Substitutions in an antibody Fv modelled against an RXLR effector WY domain

The target is the RXLR phytopathogen effector protein WY-domain domain-containing protein from Alphaproteobacteria, possibly a single domain of it: MSRARLLTLAARYVWWNPPEKVLSDQLDKLTVNVMEMGTWEDAGALLAEIGRDRFLAVLKAPPAGAISSKSLAFWHYRLGLPGDPPKASKRVFQ

The starting Fv, numbered sequentially along each chain, is: VH: EVQLVESGGGLVKPGGSLKLSCAASGFTFSSYTMSWVRQSPEKRLEWVATILQDGNLKYYPDSVKGRFTISRDNAKNTLYLQMSSLRSDDTAIYYCTRGILGYSPLAYWGQGTILTVSS VL: DIVVTQSPKFMSTSAGDRVSITCKARQDIDDGLNWYQQKPGQSPKLLIYRASNRHTGVPDRFTGSGSGTDFTLTISSVQSEDVADYFCQQSNELPLTFGAGTKLELK

Folding the sequences together gives this model.
């Protein structure tokens, strides 16, 4: 079932928190980690289960330190967006 | 029944290398995330590495990133920590740990093995 | 990194007393706080996970409470075997970070 699949992804990519909490409160963190580190199969599964809106939100406002420019470019083109892909955010001090 | 037994600690000069091992028993090793945590002579605890079940994802803090490599051999029920470019502040007891699936990342701890980095 | 700060650093008490150890996180970590006990000469043992859940085999005199930034470990009636160092540890984000510890002694 789709929830069991999402719980498996949560346990894998946000392993330091309970998977149920990840799905309820940290789905954005799950999404960005899958975009950066996920296998082709895991990323496809997440996209199929939750739709593209959260992936697009990452591209629009990349969390600092969480995702590389290479991954942002990959997902920009994978989702069919025009123009230049976004670049990774640097950590902001102060 | 969970047993974690670390080995391979010793005395190493700064800049040296050492590989730690952790033999696991009493559970299905390949089903669990495994970690290393160290404790300094001042008793400060520091997480140093985590490896996911199939060995494909590995995580490190900045203090050891690039110098330490965690690995596992699921056929041998063994966790490893390869350490290089060792510094005096790497001196610690190194513990092998196993999580509780998705709820606590550092639930079961071994007895530890001692690394001393000294001139 | 999320800093967690324990107090007190040292505690001397009598058997049967109720004691409390606090852990403060610099930012909201929801319930992502664990407690460990380390008896002399031993490795750490998990006591409490996710703020308030006792790990298997932990006596019910150990209680965890709190959420957000302020967390407490309470021992309702201290026993002689509770002489140990106690550590809190946050797991809301990486890197996982520990408090500096609290040493509990009996008078």
């Amino acid at each position: 079932m789709s929830r069991a699949r999402l719980l498996t992804l949560a346990a894998r990519y946000v392993w330091w928190n309970p998977p149920e909490k990840v799905l309820s409160d940290q789905l954005d963190k799950l999404t960005v980690n899958v975009m950066e580190m996920g296998t082709w199969e895991d990323a496809g599964a997440l996209l199929a289960e939750i739709g593209r809106d959260r992936f697009l939100a990452v591209l629009k406002a990349p969390p600092a330190g969480a995702i590389s420019s290479k991954s942002l470019a990959f997902w920009h083109y994978r989702l069919g967006l025009p123009g230049d892909p976004p670049k990774a955010s640097k950590r902001v001090f102060q | 029944e969970v047993q974690l037994v670390e080995s391979g600690g010793g005395l190493v000069k700064p800049g040296g290398s050492l590989k730690l091992s952790c033999a696991a028993s009493g559970f299905t090793f390949s089903s669990y995330t495994m970690s290393w945590v160290r404790q300094s002579p001042e008793k400060r605890l520091e997480w140093v590495a985590t490896i996911l079940q199939d060995g494909n994802l590995k995580y490190y803090p900045d203090s050891v990133k690039g110098r330490f490599t965690i690995s596992r051999d699921n056929a041998k029920n063994t966790l490893y920590l390869q350490m290089s470019s060792l510094r005096s502040d790497d001196t610690a007891i190194y513990y092998c740990t196993r999580g509780i699936l998705g709820y606590s990342p550092l639930a079961y701890w071994g007895q530890g093995t001692i690394l001393t980095v000294s001139s | 990194d999320i800093v967690v700060t324990q107090s007190p650093k040292f505690m001397s008490t009598s058997a049967g007393d109720r004691v409390s150890i606090t852990c403060k996180a610099r930012q909201d970590i929801d319930d992502g706080l664990n407690w460990y006990q380390q008896k002399p000469g031993q490795s750490p043992k998990l006591l409490i996970y996710r703020a308030s859940n006792r790990h298997t085999g932990v006596p019910d005199r150990f209680t965890g409470s709190g959420s957000g930034t302020d967390f407490t470990l309470t021992i309702s009636s201290v026993q002689s075997e509770d002489v140990a160092d106690y550590f809190c540890q946050q797991s809301n984000e990486l890197p996982l970070t520990f408090g500096a510890g609290t040493k509990l002694e009996l008078k």

All structures and binding outcomes here are computed predictions, not measurements.

Step 1. VH Y59V accompanies VL D30L/G32A. In CDR-H2, Y59 rests against target W15 and M37. In CDR-L1, D30 forms a salt bridge with target K21 but lies near the like-charged target D25, and G32 has no consistent partner. Assuming the binder acquires these substitutions, the complex is predicted to be far less stable. No reliable pose emerges, perhaps because an aromatic surface and a charge pair disappear together.

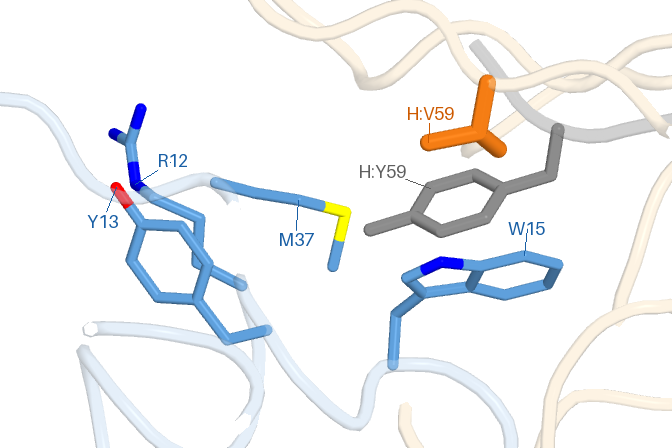
VH Y59V near target Y13, W15 and M37, with the old side chain gray, the new one orange and target residues blue. Here and below, any dashes link polar atoms that lie close in one sampled model; some don't hold up in repeat predictions, and the text doesn't count them.

Step 2. VL D30G/L96R alters the partner of target K21 and a CDR-L3 leucine touching target W15. If the binder takes on this pair, its engagement will likely be impaired. The model cannot place the variant with confidence. Losing the salt bridge or crowding a charge against the indole could each be responsible.

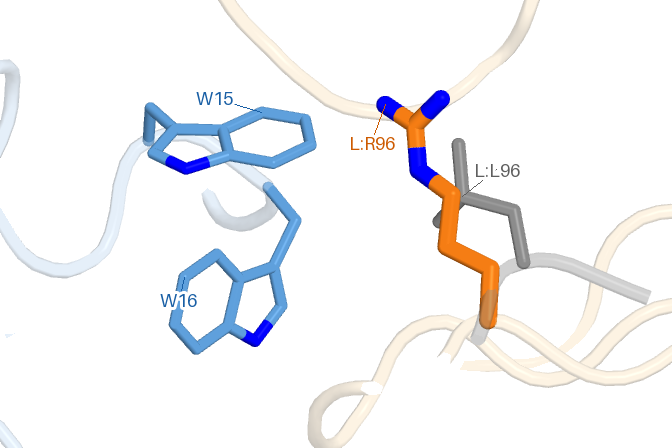
VL L96R near target W15 and W16.

Step 3. VH T33P/L52Q/L101Q spans the heavy-chain loops. T33 grazes target W15, L52 lies against target R12 and W15, and L101 makes no lasting contact. The predicted effect on binding is unfavorable. The pose becomes uncertain, possibly because glutamine offers a poorer nonpolar surface or proline distorts CDR-H1.

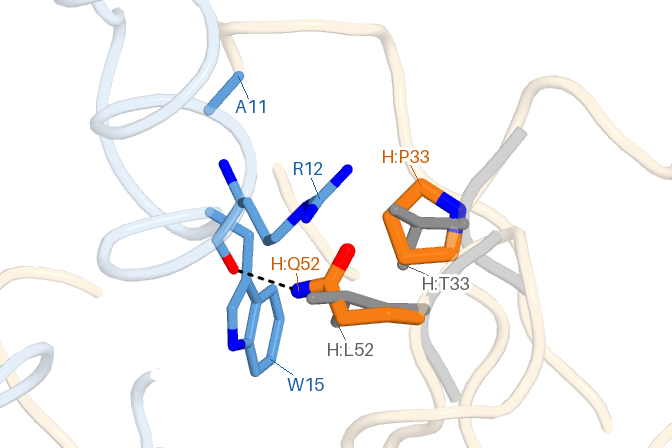
VH T33P/L52Q near target A11, R12 and W15.

Step 4. VH Y59W accompanies VL N92D/E93D. Y59 contacts target W15 and M37, while in CDR-L3 N92 makes backbone hydrogen bonds with target W16 and N17 and E93 brushes W16. With these substitutions the complex is predicted to be more stable, and the variant becomes the parent. VH W59 keeps the tyrosine's partners, and VL D93 lightly touches target W16 and K29. VL D92 retains the backbone bonds and adds another to target K29, a salt bridge to K21 and a hydrogen bond to Q26. An acid plausibly suits these lysines, though the step does not separate the contributions.

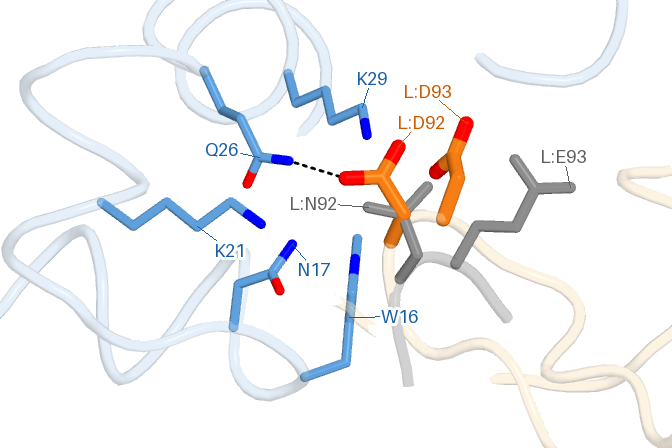
VL N92D/E93D near target W16, N17, K21, Q26 and K29.

Step 5. VH L52F accompanies VL L94V. L52 touches target R12 and W15, and L94 touches target W15 and W16. Engagement will likely be preserved, and the parent is retained. VH F52 keeps only R12, while VL V94 still reaches both tryptophans, suggesting some latitude among nonpolar side chains.

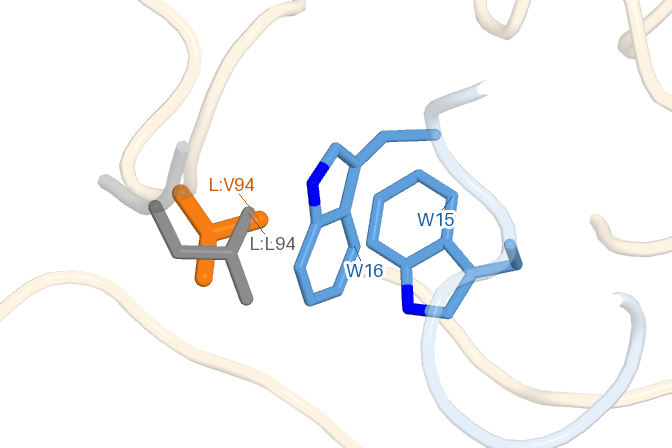
VL L94V near target W15 and W16.

Step 6. VH L57W replaces a CDR-H2 leucine that, in this parent, lies against target R12 and Y13. Its predicted effect on binding is strongly unfavorable. No dependable pose is found, so the cause is unclear, although the indole may fit this site less comfortably than leucine.

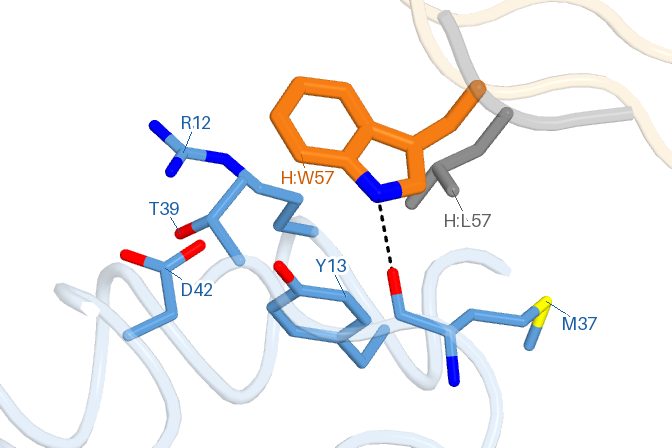
VH L57W near target R12, Y13, M37 and T39.

Step 7. VL D93Y/L94F changes an aspartate that skims target W16 and K29 and a leucine resting on target W15 and W16. Assuming the binder acquires both, the modelled complex is much less stable. The variant has no settled pose. Adjacent rings may crowd the target tryptophans, and an acid near K29 is also lost.

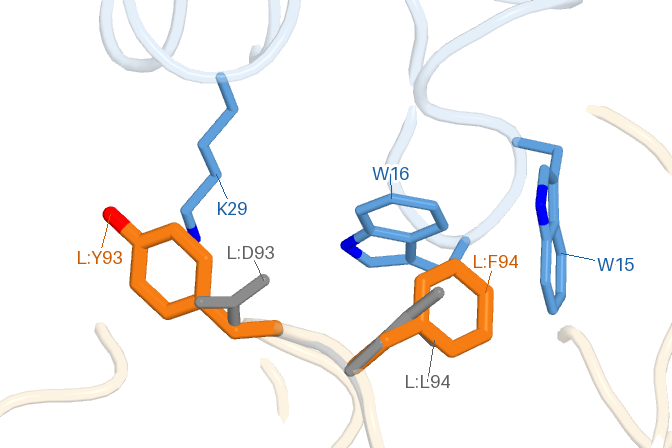
VL D93Y/L94F, superposed on the parent's pose, near target W15, W16 and K29.

Step 8. VH W59Y restores the starting residue where tryptophan contacts target W15 and M37. If the binder takes on this reversion, engagement will likely be impaired. Tyrosine touches the same residues, so the contacts do not explain the difference, though the broader indole may cover them better. This isolated comparison supports a contribution from VH W59 in step 4.

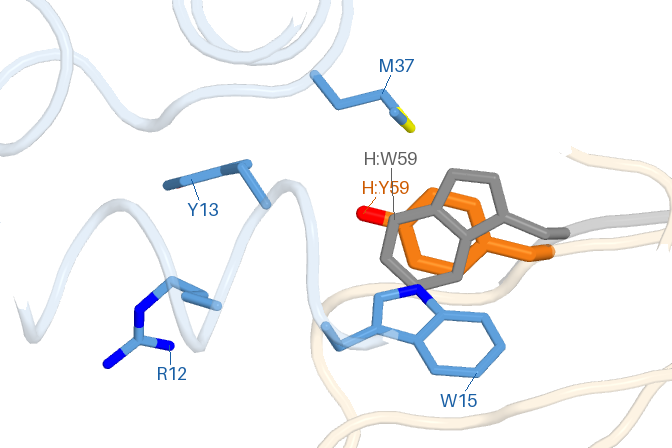
VH W59Y near target Y13, W15 and M37.

Step 9. VH Y103E replaces a CDR-H3 tyrosine that only grazes target P18 in the parent. The computed effect on binding is favorable, and the substitution is carried forward. E103 has no persistent partner, but VH L101 now meets target A11 and P19. The benefit may be indirect, with the loop settling differently once the ring is gone.

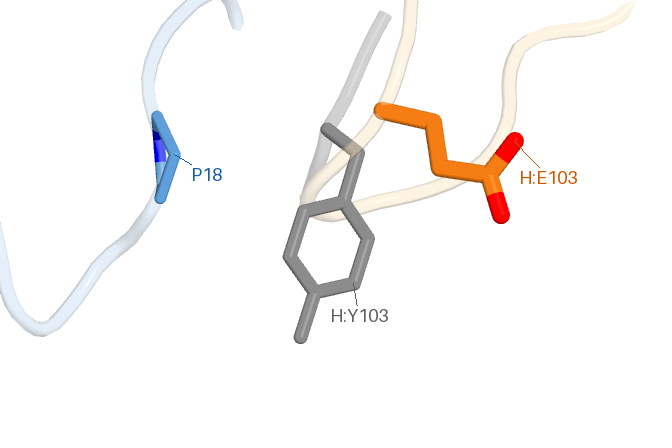
VH Y103E near target P18.

Step 10. VH T50S removes a methyl group from a CDR-H2 residue touching target W15. The complex is predicted to be about as stable as before, so the parent stands. S50 still touches W15, which gains VH T33 as a neighbor but loses VH W47 and VL L96. VL D92 and D93 add contacts with target K29. These gains and losses appear to cancel.

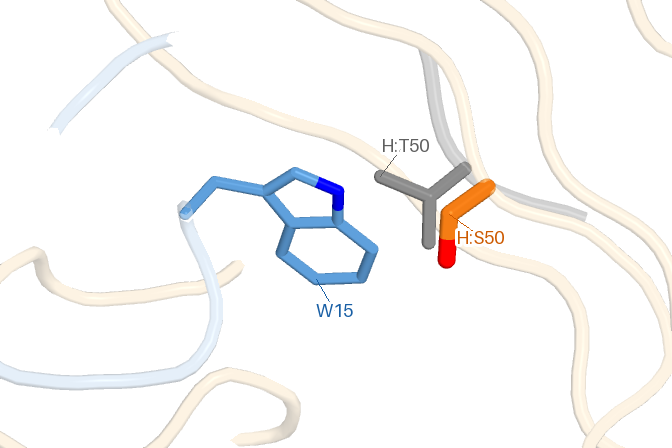
VH T50S near target W15.

Step 11. VH L57W accompanies VL S91L. L57 contacts target R12 and Y13, and S91, in CDR-L3, brushes target W16 and N17. Engagement will likely be impaired. VH W57 keeps the leucine's partners and reaches target T39, VL L91 makes backbone hydrogen bonds with W16 and N17, and VL D93 and L96 add contacts with K29 and W16, respectively. However, the salt bridge from VH D54 to target R12 is lost, as is the packing of VH L101 on A11 and VL D30 on K21. Tryptophan can thus be accommodated here, but the added bulk of the pair may displace more useful interactions.

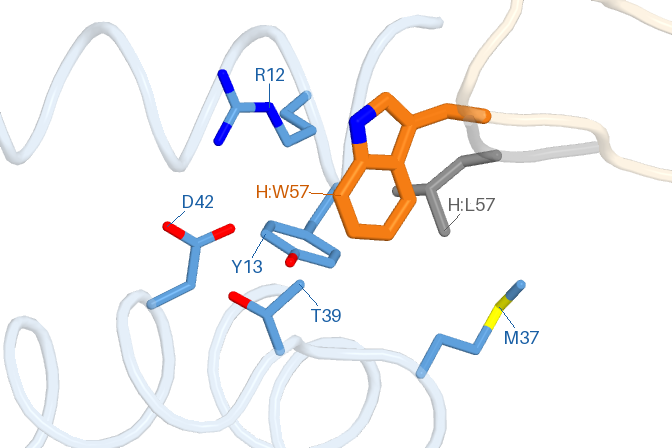
VH L57W near target R12, Y13, M37 and T39.

Step 12. VH P105D accompanies VL G32P. P105, in CDR-H3, sits against target W15 and W16, while G32 just reaches target K21. The predicted effect on binding is strongly unfavorable. No convincing pose remains. A carboxylate is probably ill suited to the indole rings, and both substitutions could reshape their loops.

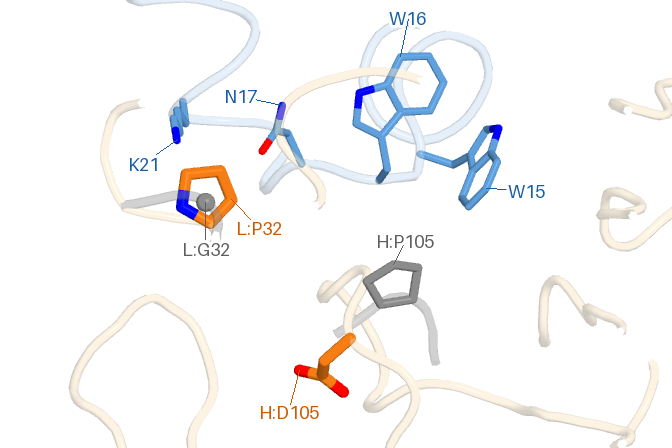
VH P105D and VL G32P, superposed on the parent's pose, near target W15, W16, N17 and K21.

Step 13. VH L52E accompanies VL D30N/D92P. L52 contacts target R12 and W15, D30 pairs with target K21, and D92 hydrogen-bonds with target W16, N17 and Q26. Assuming the binder acquires all three, the complex is expected to be far less stable. Its geometry is unresolved. Plausible causes include a charge beside W15, fewer acids near K21 and a constrained CDR-L3 backbone.

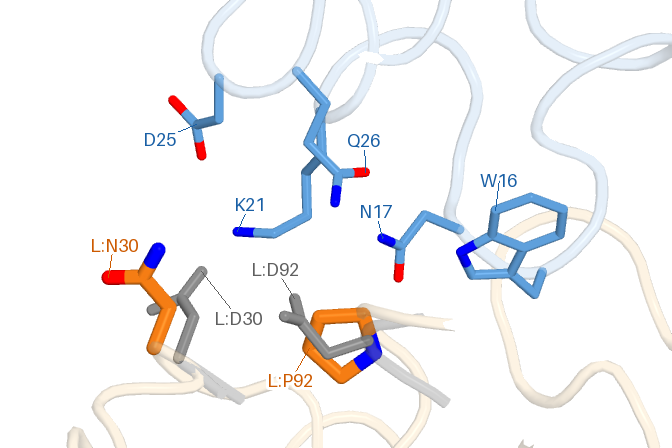
VL D30N/D92P near target W16, N17, K21, D25 and Q26.

Step 14. VH L57M accompanies VL D92P. L57 lies against target R12 and Y13, and D92 bonds with target W16, N17 and Q26. If the binder takes on this pair, engagement will likely be severely impaired. Again no reliable pose results. Proline lacks an amide hydrogen and restricts the backbone, making D92P a suspect shared with step 13, although it is never tested alone.

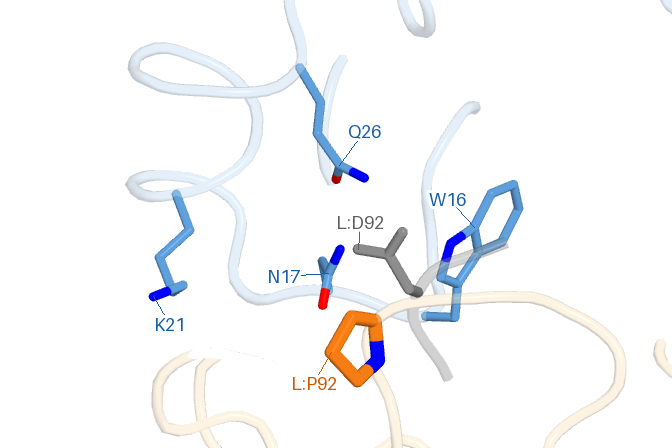
VL D92P near target W16, N17, K21 and Q26.

Step 15. VH T33I/G99M changes CDR-H1 and CDR-H3 positions that lack consistent target contacts in the parent. The predicted effect on binding is favorable, and the variant becomes the parent. I33 rests against target W15 and M99 touches it lightly, while VH L101 loses target A11. Together, the nonpolar side chains may enclose the indole more fully.

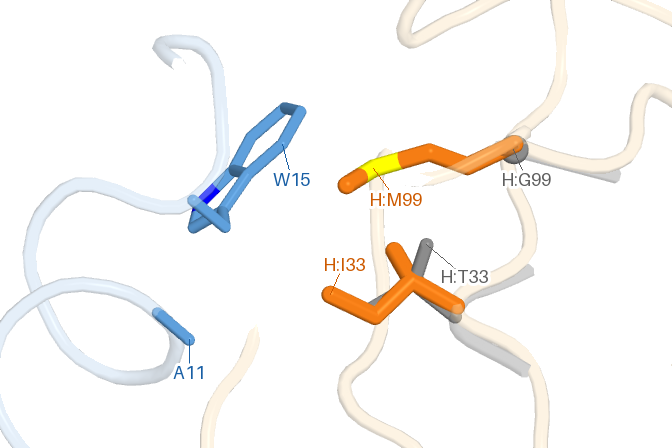
VH T33I/G99M near target A11 and W15.

Step 16. VH L57V shortens the side chain contacting target R12 and Y13. The modelled complex is less stable. V57 keeps Y13 but trades R12 for target M37. VH W59 gains Y13 and VH L101 regains target A11, but VH L52 leaves target W15. Leucine's reach and shape may position CDR-H2 better.

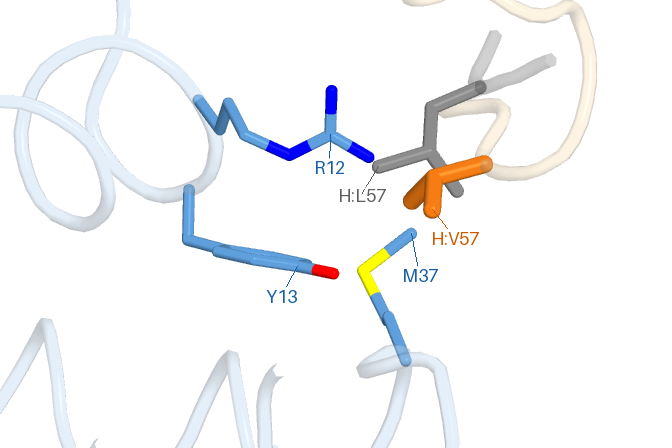
VH L57V near target R12, Y13 and M37.

The best design is that of step 15, carrying VH T33I/Y59W/G99M/Y103E and VL N92D/E93D. It is predicted to bind far better than the starting Fv, with moderate confidence in the interface. Its sequence is: VH: EVQLVESGGGLVKPGGSLKLSCAASGFTFSSYIMSWVRQSPEKRLEWVATILQDGNLKWYPDSVKGRFTISRDNAKNTLYLQMSSLRSDDTAIYYCTRMILGESPLAYWGQGTILTVSS VL: DIVVTQSPKFMSTSAGDRVSITCKARQDIDDGLNWYQQKPGQSPKLLIYRASNRHTGVPDRFTGSGSGTDFTLTISSVQSEDVADYFCQQSDDLPLTFGAGTKLELK

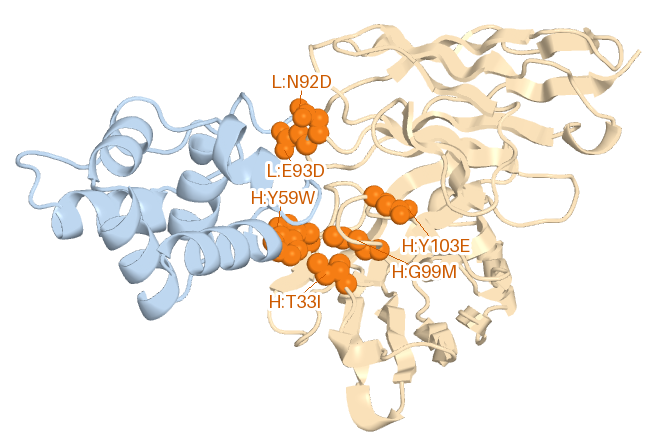
The final complex, with the target pale blue, the binder pale orange and side chains differing from the start as orange spheres.

The predictions favor a largely nonpolar enclosure for target W15, formed by VH I33, W47, T50, L52, W59 and P105 with VL L94 and L96. Tryptophan is preferred to tyrosine at VH 59, and leucine to valine or tryptophan at VH 57, beside target R12 and Y13. Glutamate is preferred to tyrosine at VH 103, apparently indirectly. VH T50S is tolerated, as is VH L52F with VL L94V.

Around this core, the favored design meets basic residues with acids: VH D54 pairs with target R12, VL D30, D31 and D92 with target K21, and VL D93 with target K29. VL 92 also makes backbone hydrogen bonds with target W16 and N17. Although the evidence comes from combined substitutions, the predictions argue against charged or amide replacements around W15, removal of the VL D30 acid, paired aromatics at VL 93 and 94, and new prolines in the contacting loops.